# Fitting a minibinder to a SpoVG family protein

The surface this binder covers is a long helix and the neighbouring strands and loop, where hydrophobic side chains lie among many arginines and lysines. It belongs to a septation protein of the SpoVG family from Candidatus Pseudoruminococcus. Every structure here, and every effect on binding, comes from computation rather than experiment.

Target sequence: MTITDIVIETEEVQNAKPQRRLAKARIVIDGSLKINDIQILKNNKRMFVEFPCPQGNSSNPYIIPLNRNIRAYIEREIIGKYLSERKWHNDMS

Starting binder, 70 residues: NYYYYSEESEEYIEQLKEILKEIVEYLAEKSPEGRKLYRRVERMLSSKKVNIEMFFEMMYYADEILDRLQ

Structure prediction before any mutation:
């Protein structure tokens, strides 16, 4: 499985949740499937992503990785790109 | 001993390791906390016992240090 075209969309930071929402992402899988509205978050221990879900129901996403390795791969790609972009933005300021 | 693969290429896994290294090398130049994280990541990447949770934990700490940089 190949992930391409990772785009990070920075959000205004206004979080009332215990988890902090950092940004959104969209990706392309195998040049064939686009997934929009992936959330990038962190809690007190780690960073992670949430896949697109119905409004008000984040426990039942529309798209669910069925394999721990695939989920981990997608998370690493997206979070890695996010941190790289944060580094660039920090350098510019 | 875990070593996560995305497709079938170790080249891809090395690219992910390089991204983390670049971020922590940058942070090491910016603060003592960044230097500590750099050393921790360097030991992790040299180890035969790297797992995916360690990457996400290190990325979390990197993001926390970035938050504290003015």
């Amino acid at each position: 499985m190949t992930i391409t075209d990772i785009v990070i969309e920075t959000e205004e930071v206004q979080n009332a949740k215990p988890q902090r929402r950092l940004a959104k992402a969209r990706i392309v899988i195998d040049g064939s499937l686009k997934i929009n509205d992936i959330q990038i978050l962190k809690n007190n221990k780690r960073m992670f992503v949430e896949f697109p879900c119905p409004q008000g129901n984040s426990s039942n996403p529309y798209i669910i990785p069925l394999n721990r390795n695939i989920r981990a791969y997608i998370e690493r790609e997206i979070i890695g790109k996010y941190l790289s972009e944060r580094k660039w933005h920090n350098d510019m300021s | 001993n875990y070593y996560y693969y995305s497709e079938e290429s170790e080249e891809y896994i090395e690219q992910l390791k390089e991204i983390l290294k670049e971020i922590v090398e940058y942070l090491a130049e910016k603060s003592p906390e960044g230097r500590k994280l750099y050393r921790r990541v360097e030991r992790m990447l040299s180890s035969k016992k790297v797992n995916i949770e360690m990457f996400f934990e290190m990325m979390y700490y990197a993001d926390e240090i970035l938050d504290r940089l003015q």

Substitutions are always in the binder. Each design is built from and compared with the working design, the best so far.

## 1. L69I

L69, near the binder's end, only grazes target N90. Is binding lost with L69I?

No, it is predicted to be preserved, and the working design stands. Isoleucine makes the same glancing contact, probably too peripheral for its shape to matter.

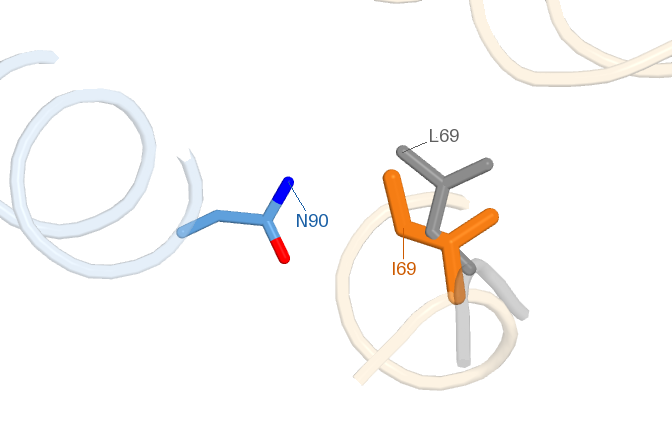
L69I beside target N90, with the old side chain gray, the new one orange and target residues blue. These views use one predicted model apiece and draw its polar contacts as dashes; a bond that most other predictions lack is treated as absent in the text.

## 2. E7I, I23V, F56N, M59Y

E7 has no steady partner. I23 touches target L83, F56 rests against target R46, A72, E75, R76 and I79, and M59 meets target I79 and L83. Is binding impaired by E7I, I23V, F56N and M59Y?

Yes, the prediction is weaker binding, with no reliable placement on the target. Losing F56's broad ring is a plausible cause, though the substitutions cannot be separated.

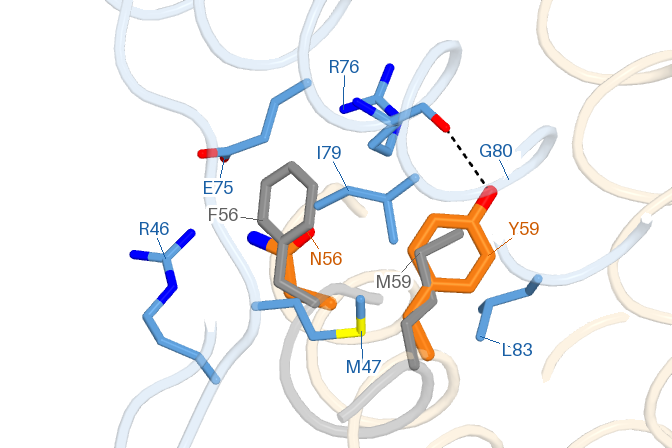
F56N and M59Y near target R46, R76, I79 and L83.

## 3. Y2G, Y12E

Y2 makes no lasting contact, while Y12 leans on target Y73. Are Y2G and Y12E worth making?

Probably, yes. A gain in binding is predicted, and this becomes the working design. G2 still has no partner. E12 keeps the Y73 contact and adds a salt bridge, a pairing of opposite charges, with target R76. That may help, but neither substitution is tested alone.

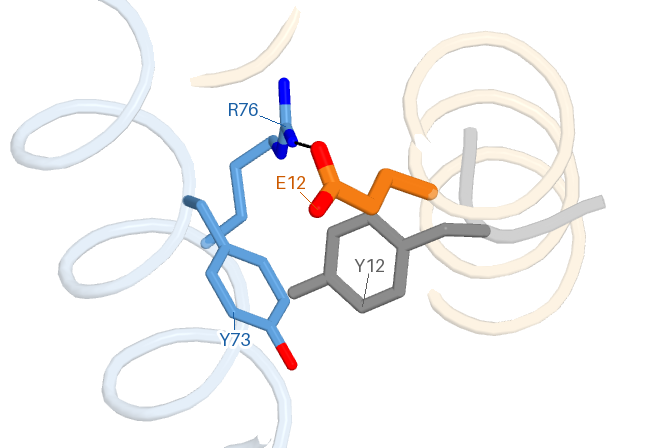
Y12E beside target Y73 and R76, with the old binder laid onto the new pose.

## 4. E57D, M59L

E57 brushes target K45 and R46, and M59 lies against target I79 and L83. Do E57D and M59L strengthen, weaken or preserve binding?

They weaken it, by this estimate, and are dropped. D57 brushes only K45, while L59 keeps both partners. Elsewhere, binder F56 loses a backbone hydrogen bond to target M47, and binder D63 loses its contacts with target Y82. These conservative swaps may shift how the whole helix sits.

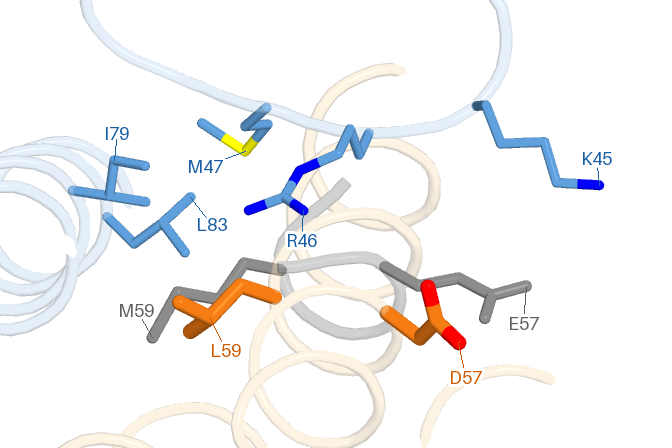
M59L and E57D near target K45, R46, I79 and L83.

## 5. I23V, F56L, M59Y, Q70I

I23 and M59 share target L83, F56 spans target R46, E75, R76 and I79, and Q70 skims target R86. Would a variant with I23V, F56L, M59Y and Q70I bind better or worse?

Much worse, the prediction says, and no dependable complex emerges. Leucine keeps position 56 hydrophobic, but that is not enough in this company. I23V and M59Y also appear in design 2, so they remain suspects too.

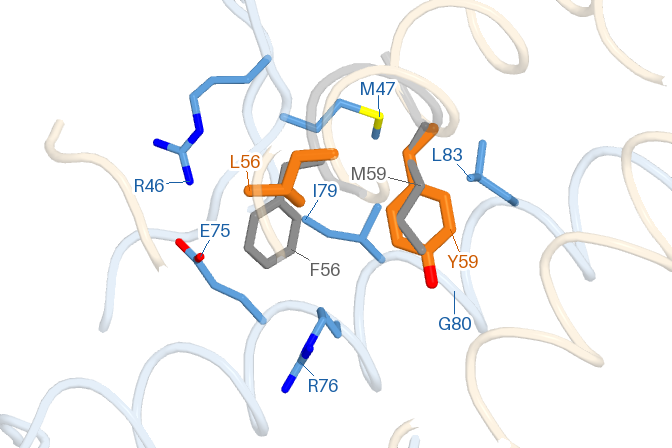
F56L and M59Y near target R46, R76, I79 and L83.

## 6. E53L, Y60F, D63E, L69A

E53 pairs with target R46. Y60 lies along target K42, N44, K45 and R46, hydrogen-bonding to the N44 backbone. D63 bridges target K42 and R86 and contacts Y82 and L83, while L69 grazes target N90. Is binding lost with E53L, Y60F, D63E and L69A?

Yes, predicted binding declines sharply, and the binder's position becomes uncertain. A charge and a hydroxyl disappear while another acid lengthens, and any of these could upset the polar contacts.

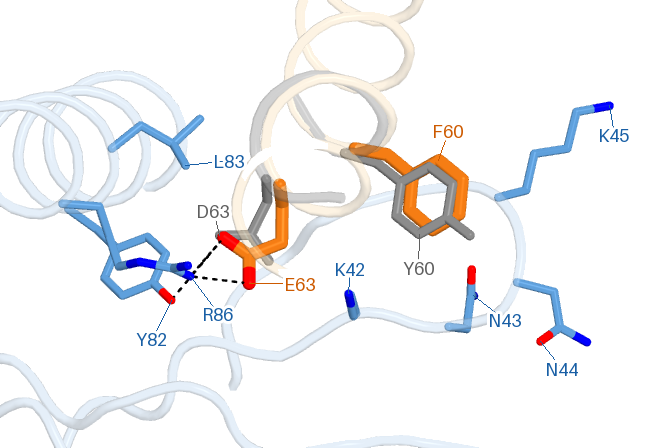
D63E and Y60F near target K42, N44, Y82 and R86.

## 7. L16F, I23V, D63K, D67H

L16 touches target R76, and I23 target L83. D63 and D67 both pair with target K42 and R86, and D67 also reaches target R20. Is binding impaired by L16F, I23V, D63K and D67H?

Yes, severely in the model, which finds no convincing arrangement. Removing two acids and putting a lysine opposite a positive patch probably trades attraction for repulsion, although the other substitutions may contribute.

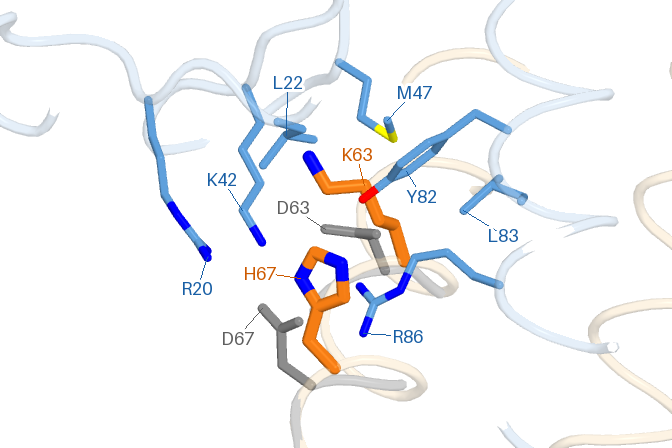
D63K and D67H near target R20, K42 and R86, with the variant laid onto the earlier design's pose.

## 8. E53V, D67Q

E53 forms a salt bridge with target R46, and D67 with target R20, K42 and R86. Are E53V and D67Q worth making?

Probably not; binding is predicted to fall, and the docking is uncertain. Neither replacement can form a salt bridge, a likely cost that cannot be apportioned between them.

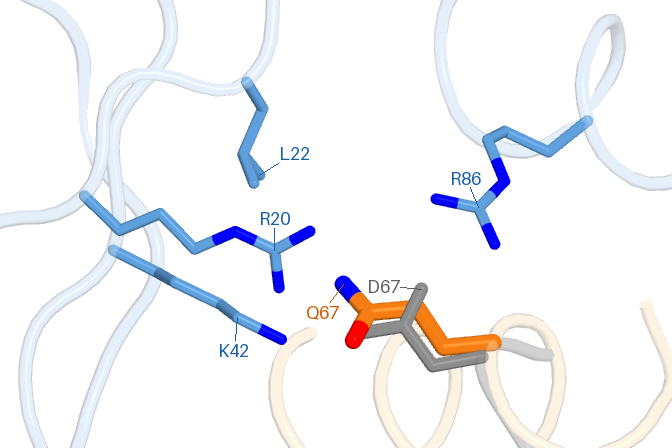
D67Q near target R20, K42 and R86.

## 9. Y60G

Y60 covers target K42, N44, K45 and R46 and hydrogen-bonds to the N44 backbone. Does Y60G strengthen, weaken or preserve binding?

It strengthens it greatly, by this estimate, giving a new working design. G60 only skims target K42 and M47. Binder I23 and D63 also lose contact with target L83, and binder M59 with target I79. These losses do not explain the gain. Perhaps the ring crowded the target's loop, and removing it lets the helix settle.

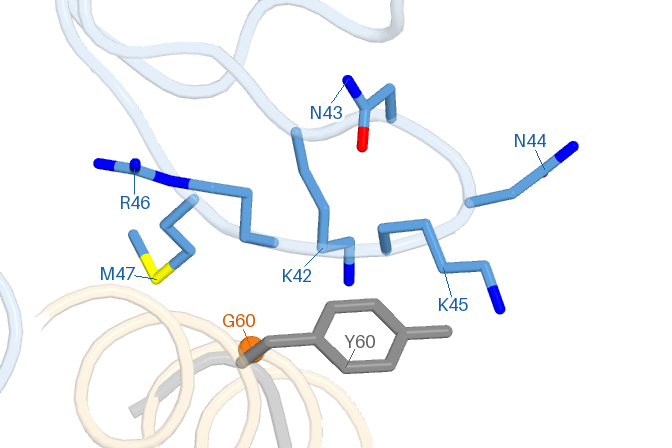
Y60G beside target K42, N44, K45, R46 and M47.

## 10. L16M, E57D, D67N, Q70M

L16 meets target R76, and D67 now pairs with target R86. E57 lightly touches target K45 and R46, and Q70 target N90. Would a variant with L16M, E57D, D67N and Q70M bind better or worse?

Far worse; predicted binding drops, with no trustworthy pose. Asparagine resembles aspartate in size but lacks its charge, so the R86 pairing is one possible casualty.

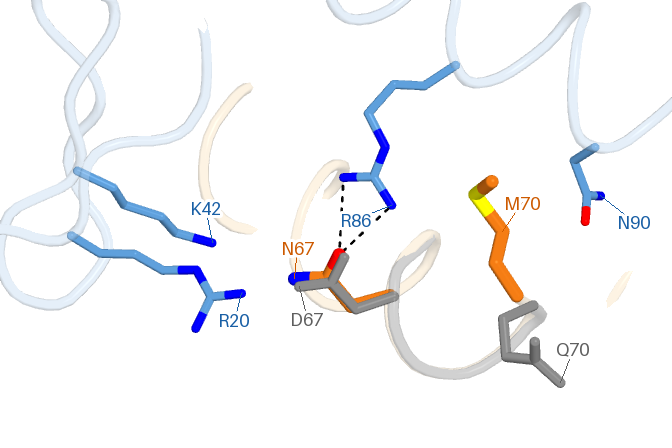
D67N and Q70M near target R20, K42, R86 and N90.

## 11. E8R, I23L, F56Y, E57P

E8 brushes target N69, I23 now touches target K87, and E57 skims target K45 and R46. F56 contacts target R46, E75, R76 and I79, and its backbone bonds to target M47. Is binding lost with E8R, I23L, F56Y and E57P?

Yes, a steep decline is predicted. R8 hydrogen-bonds to the N69 backbone, L23 adds target L83 and P57 presses on R46, but Y56 loses R76 and the M47 bond. Proline lacks the backbone hydrogen that a helix uses, so it may distort this stretch.

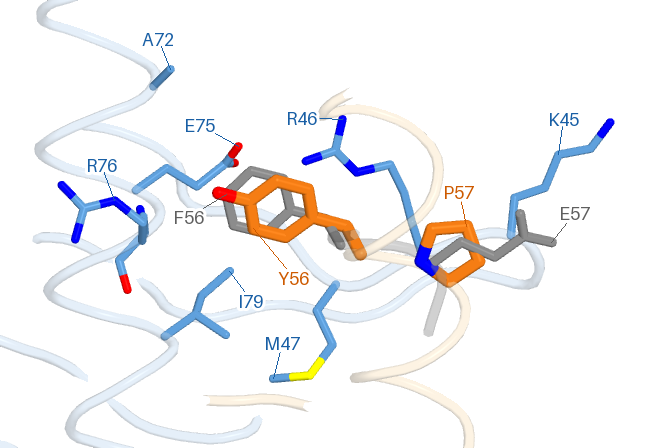
F56Y and E57P near target R46, M47, R76 and I79.

## 12. E7G, E12F, Q15R, E22D

E7 grazes target R68 and N69. E12 touches target Y73 and pairs with target R76, which Q15 also contacts. E22 pairs with target K87. Is binding impaired by E7G, E12F, Q15R and E22D?

Not at all; it is predicted to be enhanced, and all four enter the working design. G7's backbone hydrogen-bonds to N69. F12 lies against target A72, Y73 and R76, with a backbone hydrogen bond to R76. R15 and D22 keep their predecessors' partners. Broader packing may outweigh the lost salt bridge at position 12, but the credit belongs to the group.

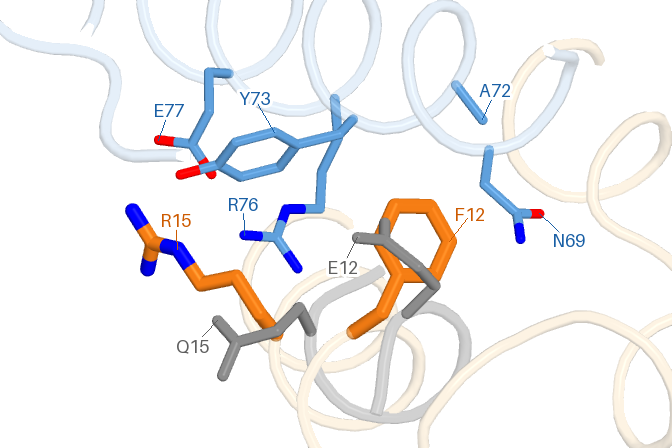
E12F and Q15R near target A72, Y73 and R76.

## 13. M59R

M59 again rests on target I79 and L83. Is M59R worth making?

Probably not; binding is predicted to fall sharply, and the binder cannot be placed with confidence. Arginine brings a charge to a hydrophobic patch, where shedding its surrounding water is probably costly.

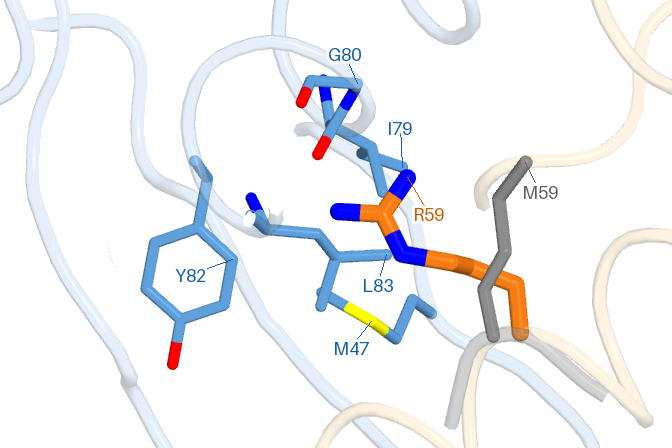
M59R near target I79 and L83, with the variant laid onto the earlier design's pose.

## 14. E53N

E53 lies against target R46 and forms a salt bridge with it. Does E53N strengthen, weaken or preserve binding?

It preserves it, by this estimate, so E53 stays. N53 keeps the contact and hydrogen-bonds to R46, suggesting that a neutral polar partner suffices here.

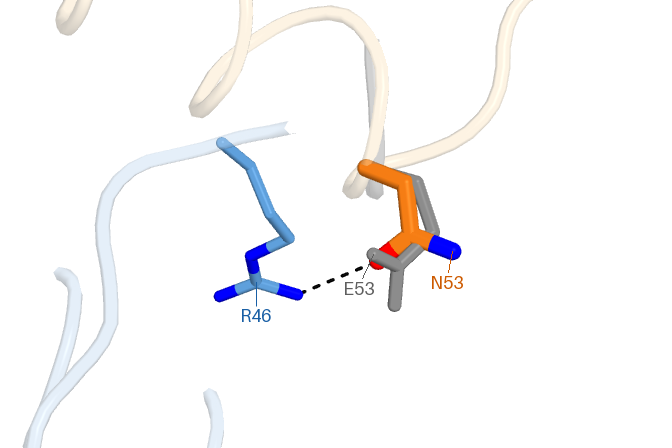
E53N beside target R46.

## 15. L16Q

L16 sits against target R76. Would the L16Q variant bind better or worse?

Much worse, according to the prediction. Q16 still touches R76, but binder R15 loses it, and binder F12 loses target A72 and its backbone bond to R76. Binder I23 regains target L83. Leucine may support the neighbouring packing in a way that polar glutamine cannot.

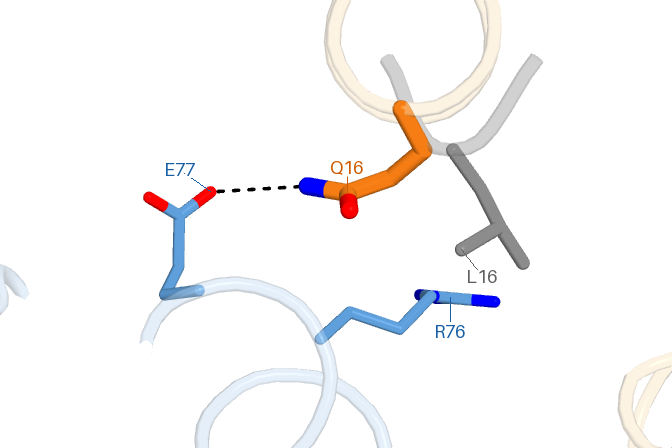
L16Q beside target R76 and E77.

## 16. E8L, E11A, E53G, G60M

E8 now pairs with target R68, and E53 with target R46. E11 grazes target R76, and G60 target K42 and M47. Is binding lost with E8L, E11A, E53G and G60M?

Yes, computed binding declines heavily, leaving the pose unresolved. Three acids vanish opposite arginines and bulk returns to position 60; either could be responsible.

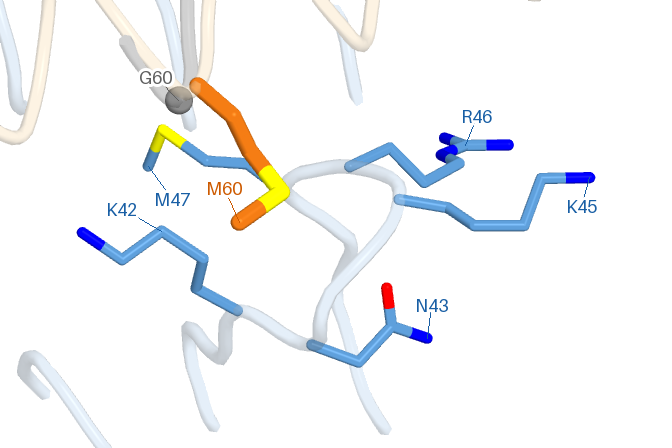
G60M near target K42, R46 and M47, with the variant laid onto the earlier design's pose.

## 17. E8D

E8 reaches from a binder loop to form a salt bridge with target R68. Is binding impaired by E8D?

No, it is expected to be preserved, and the working design is unchanged. The shorter D8 loses the bridge and only brushes target N69, so that pairing seems to contribute little.

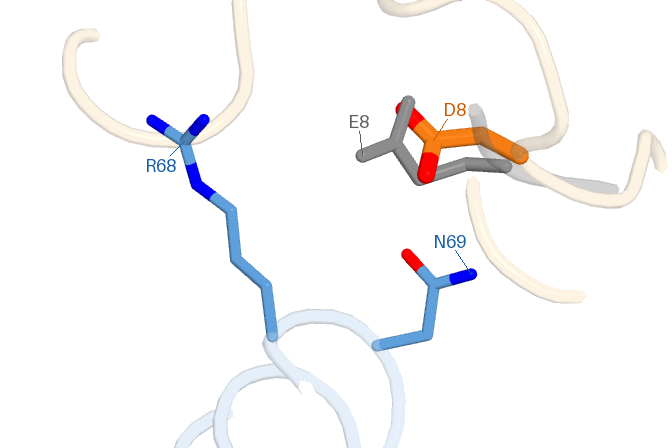
E8D near target R68 and N69.

## 18. R15K

R15 lies alongside target R76. Is R15K worth making?

Not for binding; no change is expected, and R15 stays. Lysine keeps the contact, which probably depends more on a long side chain than on its particular tip.

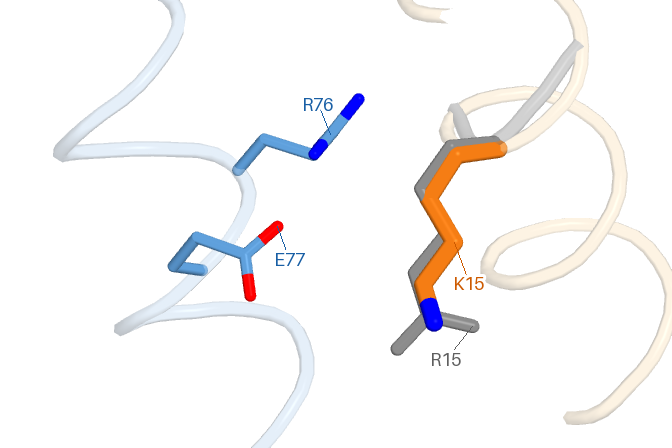
R15K beside target R76 and E77.

## What the target wants

Design 12 is the best overall, with a confidently modelled interface and far better predicted binding than the start. It carries Y2G, E7G, Y12F, Q15R, E22D and Y60G.

Final binder: NGYYYSGESEEFIERLKEILKDIVEYLAEKSPEGRKLYRRVERMLSSKKVNIEMFFEMMGYADEILDRLQ

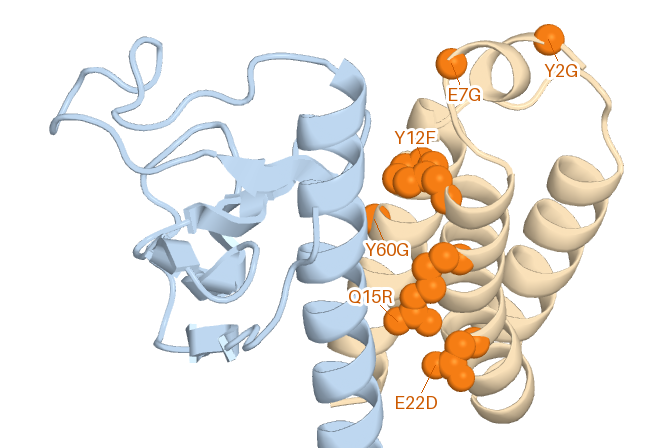
The final complex, with the target pale blue, the binder pale orange and side chains that differ from the start as orange spheres.

The predictions favor hydrophobic binder residues along the target's long helix: F12, L16 and I19 around target R76, F56 spanning target R46 to I79, and M59 on target I79 and L83. The evidence is clearest at 16 and 59, where glutamine and arginine, respectively, are each enough for a large predicted loss. F56 is replaced only in groups, all of which fare worse.

They also favor keeping binder D63 and D67 opposite target R20, K42 and R86, again on grouped evidence. Binder Y26 and E64 make polar contacts but are untested. There is more freedom at binder positions 8, 15, 53 and 69, which accept aspartate, lysine, asparagine and isoleucine, respectively.

At binder position 60, the predictions strongly favor glycine over tyrosine, despite its fewer contacts. They argue against bulk there, against polar side chains at 16 and 59, and against stripping the acids that face the target's positive patch.